# Fitting a nanobody to a lysine-rich surface of MopA

A surface that mixes charged and oily side chains poses a chemical problem: a binder has to cover the nonpolar parts without leaving buried charges unpaired. The molybdenum-pterin-binding protein MopA, from Alphaproteobacteria, presented such a site, mostly helical, with lysines and a few acidic residues set among leucine, valine and isoleucine. All structures and changes in binding described here were computed, not measured.

Target sequence, possibly a single domain of the protein: MKDDLSVNKDISLRINLGTRPIFGHGKAKLLDAILVHGSISAAARKIGMSYRRAWLLTDAMNQDFKSPLIESSLGGKGGGGAKLTEEGIKVLNLFRSMEKKAQKSLINEKKLFSSFINFNDEE

Starting nanobody (VHH): EVQLVESGGGVVQPGGSLRLSCAASGFYLSDYTMYWYRQAAGIERELIASIDSLGDTMYADSVKGRFTISRDNSENTMYLQMNSLRAEDTGLYYCVKPMEFTEEVLRSKNNFHWGQGTLVTVSS

Folding the sequences together gives this model.
């Protein structure tokens, strides 16, 4: 029978190139929000991130990948429009597939690790 | 084999409600971010709602406050509750799943499995 850790998404991945962070849970969540909301400002609000930080992350992603992941339309009131490029969708979907594979490959180890965790808070 | 079967579409008057269902097989819904898209005639498909593996939901501004995405993991079924329907909500509604990645998928434009669609018509 699985414990709480093994049924939850408690493992997160980060992809680095040396010391430079390339992609991870935060950037993936931002891409999800842009895909749904069609703007960086609306996406930022949904995930509790400042507009400035969200913009900096999109700029970083567009620089760190061979092709842009996000394309912005002409800016206006509310920060303009944005959508994922074909590469942005592929990167997002591949990262989610990597997360799922990591979770499944570690099911037994997560169960063992959970035996050390205090899941109860009696406060 | 991945299968996505939408149902629950129909004809409804403005202001009415419909509940769409997407029965999924060949995978567990809780493993993926799942989507509802819609397409009106002559318009590109529009992503309107998502639910991720943790159950967190997101909505396009065009439907926020009127539509609710949900799922029942025990039935492996996703739902879209649509309230306060408007004429502009008319279209085909698709249940959508990301594809598993292979080298072949990375080189193609096919990033999603799509259901057949269920038609929603909002007219007086």
């Amino acid at each position: 029978m699985k414990d709480d850790l093994s049924v939850n998404k408690d493992i997160s991945l980060r992809i680095n190139l040396g010391t430079r962070p390339i992609f991870g849970h935060g950037k993936a969540k931002l891409l999800d929000a842009i895909l749904v909301h069609g703007s960086i400002s609306a996406a930022a609000r949904k995930i509790g991130m400042s507009y400035r930080r969200a913009w900096l992350l999109t700029d970083a992603m567009n620089q760190d990948f061979k092709s842009p992941l996000i394309e912005s339309s002409l800016g206006g009131k509310g920060g303009g429009g944005a959508k994922l490029t074909e590469e942005g969708i592929k990167v997002l979907n591949l990262f989610r597939s990597m997360e799922k594979k990591a979770q499944k490959s570690l099911i037994n180890e997560k169960k063992l690790f959970s035996s050390f965790i205090n899941f109860n808070d009696e406060e | 084999e991945v299968q996505l079967v939408e149902s629950g579409g129909g004809v409804v008057q403005p202001g009415g409600s419909l509940r769409l269902s997407c029965a999924a097989s060949g995978f567990y819904l809780s493993d993926y971010t799942m989507y509802w898209y819609r397409q009106a005639a002559g318009i590109e498909r529009e992503l309107i709602a998502s639910i991720d593996s943790l159950g967190d939901t997101m909505y396009a501004d065009s439907v926020k406050g009127r539509f609710t995405i949900s799922r029942d993991n025990s039935e492996n079924t996703m739902y879209l509750q649509m309230n306060s329907l408007r004429a502009e909500d008319t279209g085909l509604y698709y249940c959508v799943k990301p594809m598993e990645f292979t080298e072949e998928v990375l080189r193609s434009k096919n990033n999603f499995h799509w259901g057949q669609g269920t038609l929603v018509t909002v007219s007086s």

Residues are numbered sequentially along each chain, not by an antibody scheme. Every mutation was in the nanobody, whose binding loops are CDR1, CDR2 and CDR3. Each mutant was built on and compared with the best design so far, called the reference.

## 1. Tyr32→Phe

Tyr32→Phe in CDR1 left predicted binding essentially unchanged, so the starting design remained the reference. Neither version could be placed reliably on MopA, leaving no contacts by which to judge the missing hydroxyl.

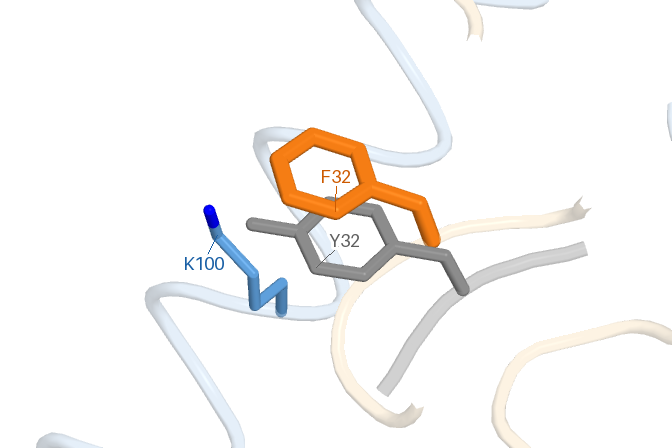
Tyr32→Phe is shown with target Lys100, with the old side chain gray, the new one orange and the target blue. In every panel, a dashed line is a polar contact in that particular model; the text goes by what most predictions agree on, which may be fewer bonds.

## 2. Tyr59→Asn

Tyr59→Asn in CDR2 gave a better predicted binder, which became the reference. The nanobody now had a defined position, although Asn59 only grazed target Val36 and His37. The benefit may have come from removing an obstructive ring more than from any new attraction.

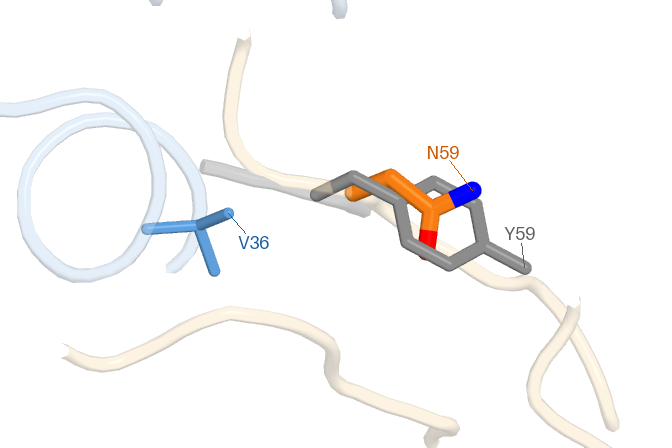
Tyr59→Asn is shown with target Val36.

## 3. Thr57→His and Asn111→Phe

Together, Thr57→His in CDR2 and Asn111→Phe in CDR3 were strongly disfavored by the calculation and were dropped. In the reference, Thr57 made a backbone hydrogen bond with target Lys46, while Asn111 lay against target Ile89 and Lys90 and made a backbone hydrogen bond with Asn93. The mutant had no dependable binding geometry. Either ring might have been too bulky, but their effects could not be separated.

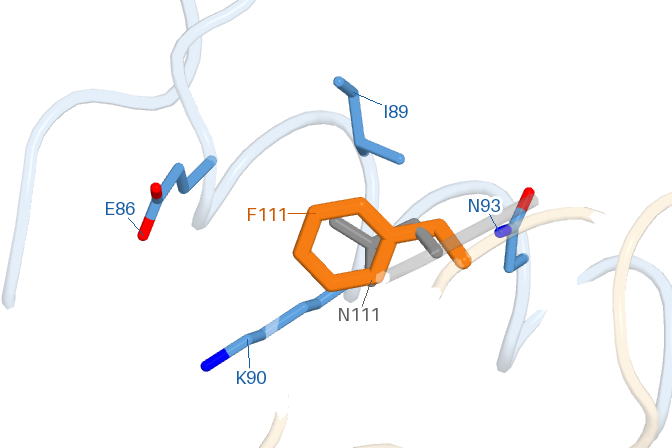
Asn111→Phe is shown with target Glu86, Ile89, Lys90 and Asn93.

## 4. Ser50→Lys, Asn59→Leu and Ser108→Arg

With Ser50→Lys and Asn59→Leu in CDR2 and Ser108→Arg in CDR3, the modelled interaction got weaker, and the reference stood. Ser50 and Asn59 had brushed target Val36, and Ser108 had made a backbone hydrogen bond with target Lys90. The mutant's placement was uncertain, so repulsion between the added positive charges and MopA's lysines was only a possible explanation.

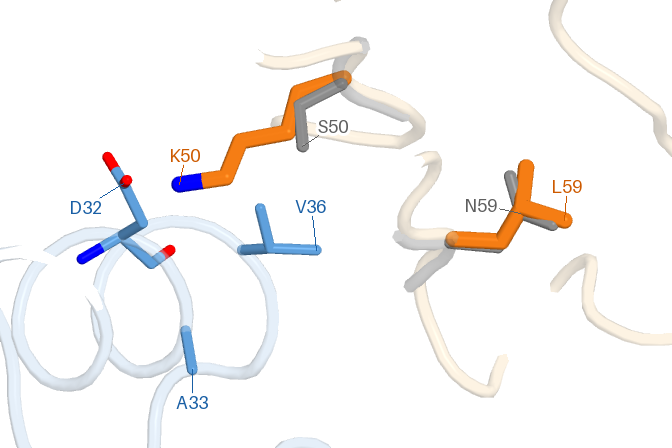
Ser50→Lys and Asn59→Leu are shown with target Asp32, Ala33 and Val36, with the mutant superimposed on the reference's pose.

## 5. Ser53→Asp, Asn59→Tyr and Phe101→Trp

The mutant combining Ser53→Asp and Asn59→Tyr in CDR2 with Phe101→Trp in CDR3 was expected to be a much weaker binder and was discarded. Ser53 had lightly contacted target Lys9, and Phe101 had rested on target Leu94, but no reliable arrangement remained. Restoring Tyr59 undid the earlier gain and probably contributed, though the other mutations could also have hurt.

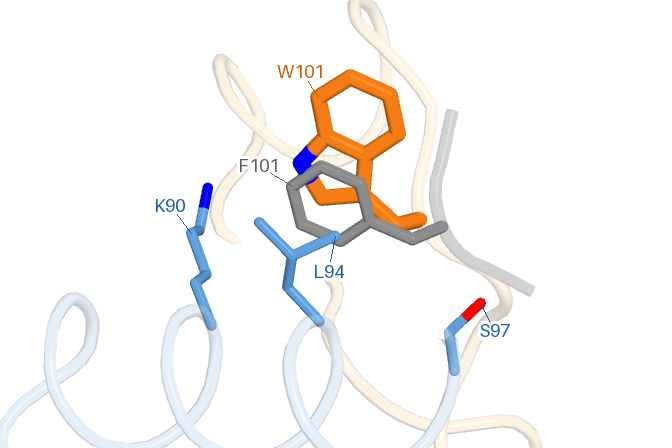
Phe101→Trp is shown with target Lys90, Leu94 and Ser97.

## 6. Asn111→Glu

On its own, Asn111→Glu was predicted to destabilize the complex severely and was not kept. Asn111 had contacted target Ile89, Lys90 and Asn93, whereas the mutant could not be positioned with confidence. Although glutamate can pair with lysine, a negative charge here may have been poorly suited to the target's nonpolar Ile89 and nearby Glu86.

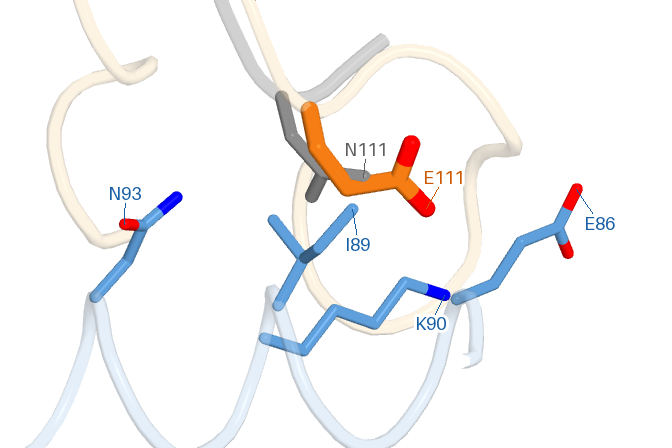
Asn111→Glu is shown with target Glu86, Ile89, Lys90 and Asn93.

## 7. Asp31→Glu, Phe101→Ile and Asn111→Leu

Asp31→Glu in CDR1, with Phe101→Ile and Asn111→Leu in CDR3, produced a far better predicted binder, and all three were carried forward.

Like aspartate before it, Glu31 lay against target Lys100 and formed a salt bridge with Lys104. Ile101 kept the contact with target Leu94 and added Asn93. Leu111 retained target Ile89 and Lys90 and reached Glu86, but gave up the backbone hydrogen bond with Asn93. The nanobody's unchanged Leu106 also settled against target Lys90. These shifts suggested a closer fit of CDR3 to the helix, without singling out one mutation.

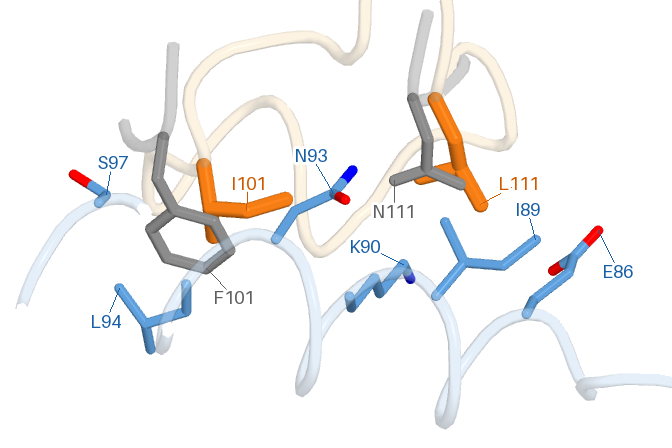
Asn111→Leu and Phe101→Ile are shown with target Glu86, Ile89, Lys90, Asn93, Leu94 and Ser97.

## 8. Ile101→Tyr

Ile101→Tyr weakened the modelled interaction, so isoleucine stayed. Tyrosine kept the contacts with target Asn93 and Leu94 and extended to Lys90, but the nanobody's Leu106 lost its packing against that lysine. The larger ring may have gained its contact by displacing a useful neighbor.

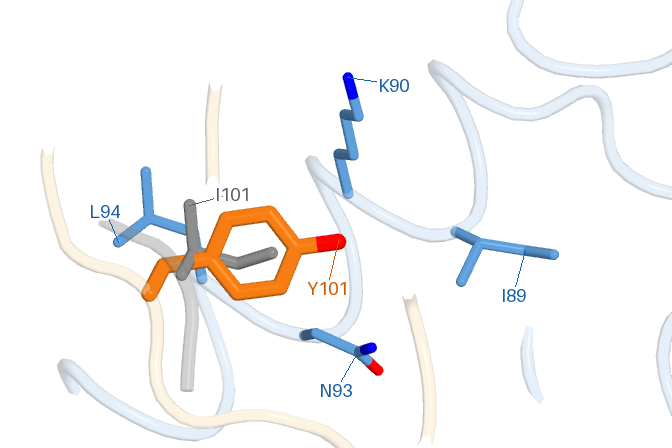
Ile101→Tyr is shown with target Ile89, Lys90, Asn93 and Leu94.

## 9. Leu54→His and Met58→Tyr

The CDR2 pair Leu54→His and Met58→Tyr made a poorer predicted binder and was set aside. His54 met target Lys9 and His25, where leucine had lacked a consistent partner, and Tyr58 kept methionine's contacts with target Asp32, Ala33, Val36 and Lys46.

Elsewhere, nanobody Asp56 gained a salt bridge with target Lys29, but nanobody Asp52 came close to target Asp32, and Leu111 lost contact with target Glu86. Repulsion between the aspartates and the lost packing plausibly outweighed the gains.

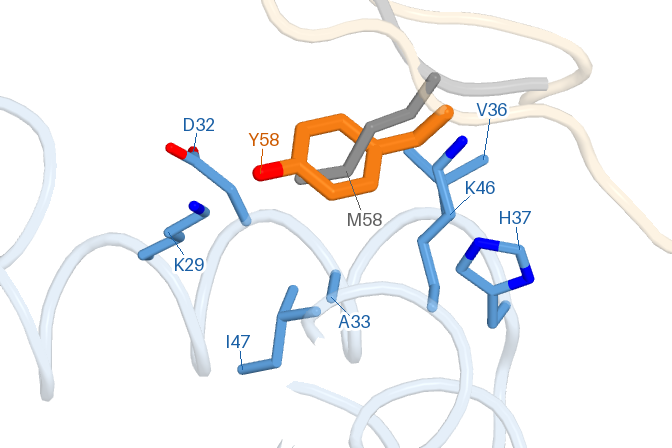
Met58→Tyr is shown with target Lys29, Asp32, Ala33, Val36, His37, Lys46 and Ile47.

## 10. Leu111→Asn and Phe112→Tyr

Leu111→Asn and Phe112→Tyr in CDR3 were predicted to stabilize the complex, and this mutant became the reference. Asn111 replaced leucine's packing against target Glu86 and Lys90 with hydrogen bonds to both, and both mutated residues still lay against target Ile89. Nanobody Tyr32 lost a hydrogen bond with target Lys100, and nanobody Lys109 lost contact with target Glu86.

An amide both donates and accepts hydrogen bonds, which may have suited the oppositely charged pair, although Tyr112's contribution was not isolated.

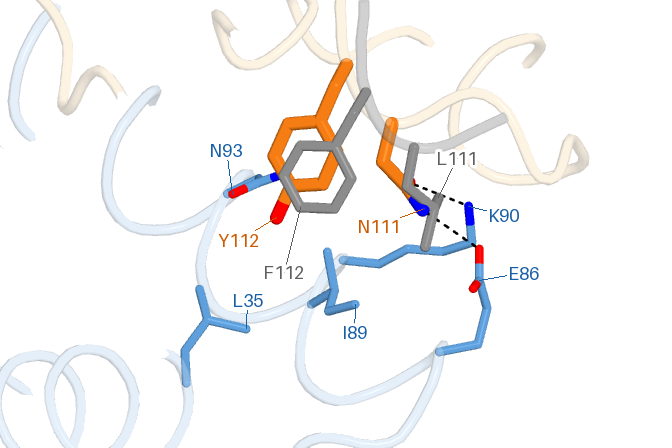
Leu111→Asn and Phe112→Tyr are shown with target Leu35, Glu86, Ile89, Lys90 and Asn93.

## 11. Glu31→Asp

Glu31→Asp made no appreciable difference to computed binding, and glutamate was retained. Either acid rested on target Lys100 and paired with Lys104, while nanobody Tyr32 regained its hydrogen bond with Lys100 in the mutant. Side-chain length seemed unimportant here, suggesting that mutant 7 owed its gain mainly to the CDR3 mutations.

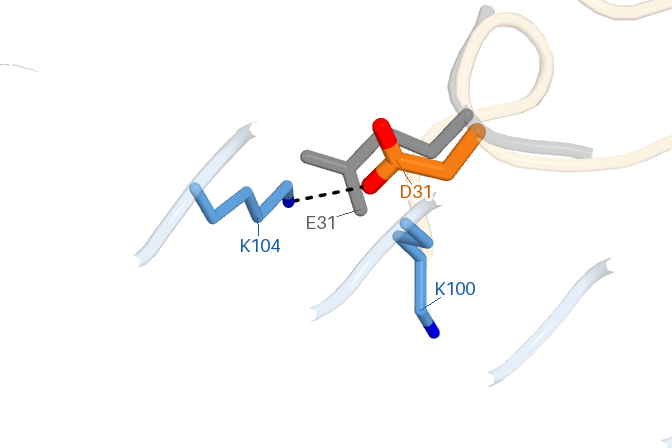
Glu31→Asp is shown with target Lys100 and Lys104.

## 12. Tyr35→Lys and Thr57→Gln

After Tyr35→Lys in CDR1 and Thr57→Gln in CDR2, the modelled interaction was much weaker, and neither was kept. Tyr35 had packed against target Leu35, which lysine scarcely reached, whereas Gln57 preserved the backbone hydrogen bond with target Lys46. Nanobody Asp61 gained a hydrogen bond with target His37, but Asn111 lost those with target Glu86 and Lys90. Exchanging a ring for a charge beside leucine was a likely, though unproven, cause.

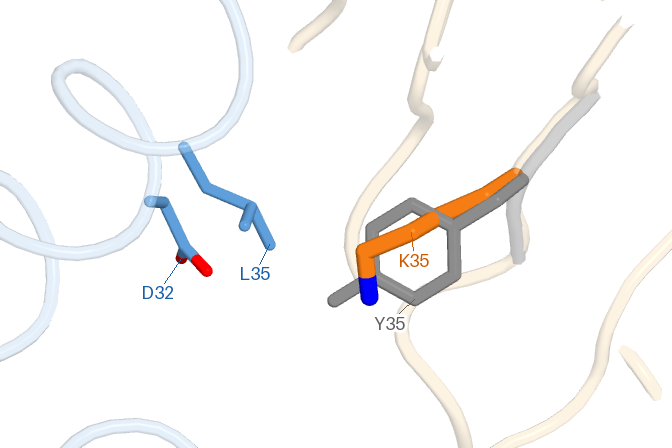
Tyr35→Lys is shown with target Asp32 and Leu35.

## 13. Tyr32→Asp and Tyr112→Ile

Tyr32→Asp with Tyr112→Ile yielded a far poorer predicted binder, leaving the reference unchanged. The tyrosines had leaned on target Lys100 and Ile89, respectively, and the mutant had no trustworthy placement. Losing a broad aromatic surface at either position could have been responsible.

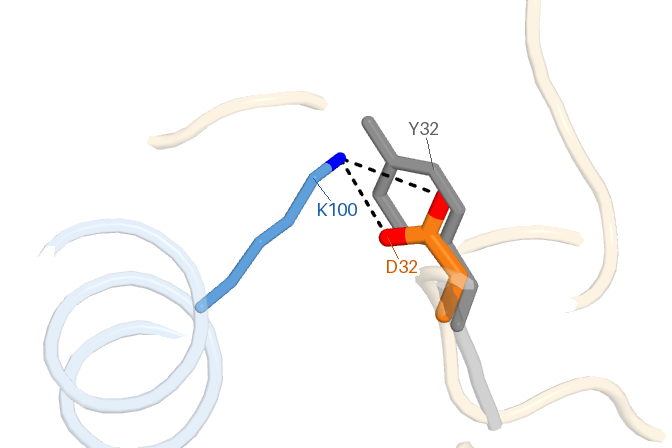
Tyr32→Asp is shown with target Lys100.

## 14. Tyr32→Thr and Pro98→Asn

Tyr32→Thr in CDR1 and Pro98→Asn in CDR3 were heavily disfavored by the calculation and were not adopted. Thr32 lost tyrosine's contact with target Lys100. Asn98 skimmed target Asn93, as proline had, and also Arg96.

Nanobody Glu31 gained a salt bridge with target Lys100, and Asn111 a backbone hydrogen bond with target Asn93, but these did not compensate. The cost may have lain in the missing aromatic ring, in a loop loosened by removing proline, or in both.

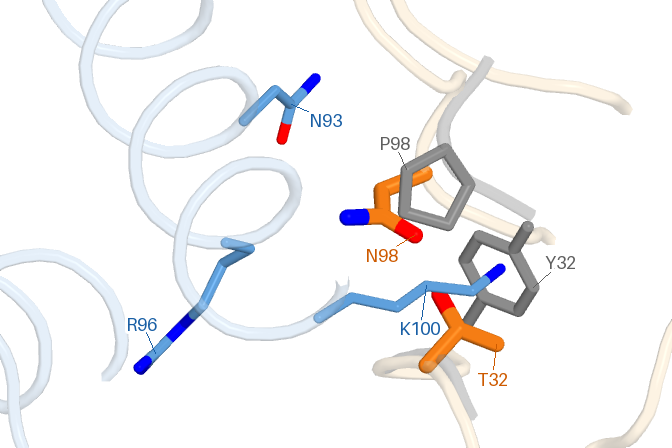
Pro98→Asn and Tyr32→Thr are shown with target Asn93, Arg96 and Lys100.

## 15. Leu106→Glu

The CDR3 mutant Leu106→Glu was expected to be a much weaker binder, so leucine remained. Leucine had packed against target Lys90, whereas glutamate made a backbone hydrogen bond with it and no salt bridge. Nanobody Asn111 also exchanged its hydrogen bond with Lys90 for simple packing. Lysine has a long hydrocarbon stem, and covering it apparently mattered more here than offering an opposite charge.

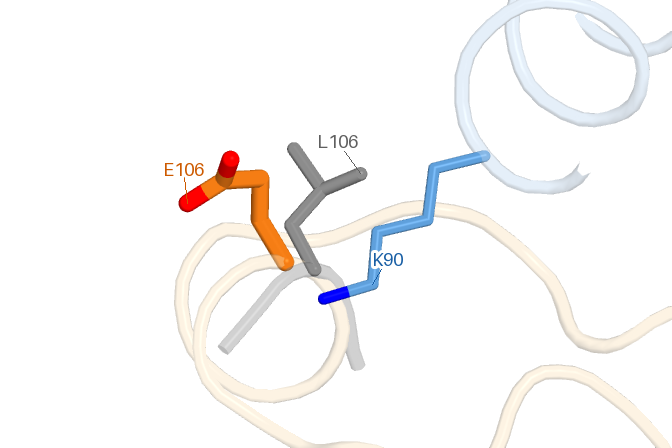
Leu106→Glu is shown with target Lys90.

## 16. Leu106→Phe

Leu106→Phe was predicted to destabilize the complex and was not retained. Packing against target Lys90 again gave way to a backbone hydrogen bond, and nanobody Asn111 again lost its hydrogen bond with that lysine. Tyr32 gained a hydrogen bond with target Lys100, and Ile101 reached target Ser97. The penalty was smaller than with glutamate, suggesting that nonpolar character helped but that leucine's shape also mattered.

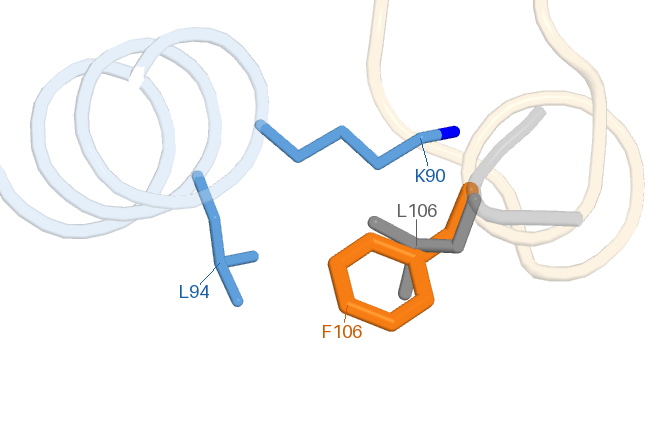
Leu106→Phe is shown with target Lys90 and Leu94.

## The final design and what MopA asks of a binder

Mutant 10 was the best design overall and a far better predicted binder than the start, although its interface was modelled with only moderate confidence. It carried Asp31→Glu, Tyr59→Asn, Phe101→Ile and Phe112→Tyr, with position 111 returned to asparagine.

Final sequence: EVQLVESGGGVVQPGGSLRLSCAASGFYLSEYTMYWYRQAAGIERELIASIDSLGDTMNADSVKGRFTISRDNSENTMYLQMNSLRAEDTGLYYCVKPMEITEEVLRSKNNYHWGQGTLVTVSS

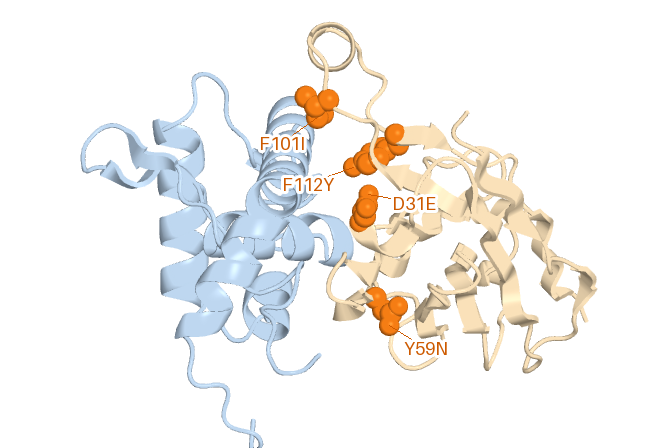
The final complex is shown with MopA pale blue, the nanobody pale orange and the side chains that differ from the start as orange spheres.

Along the target helix from Glu86 to Leu94, the predictions favored branched aliphatic side chains at nanobody positions 101 and 106, together with a neutral, hydrogen-bonding Asn111 beside an aromatic Tyr112. Target Lys90 was central, meeting Leu106 and Asn111 and making backbone hydrogen bonds with nanobody Val105 and Ser108.

Salt bridges joined nanobody Glu100 to target Lys100, and either acid at position 31 to target Lys104. The favored design also kept its Tyr32 against target Lys100, its Tyr35 and framework Leu47 against target Leu35, and its Met58 over the patch around target Val36, with asparagine preferred to tyrosine at position 59.

The predictions argued against glutamate at nanobody positions 106 and 111, tyrosine at 101 and phenylalanine at 106. Less directly, because other mutations accompanied them, they discouraged removing the rings at 32 and 35 or adding positive charge. Above all, they favored preserving the packing and hydrogen bonds around target Lys90 over gaining contacts at their expense.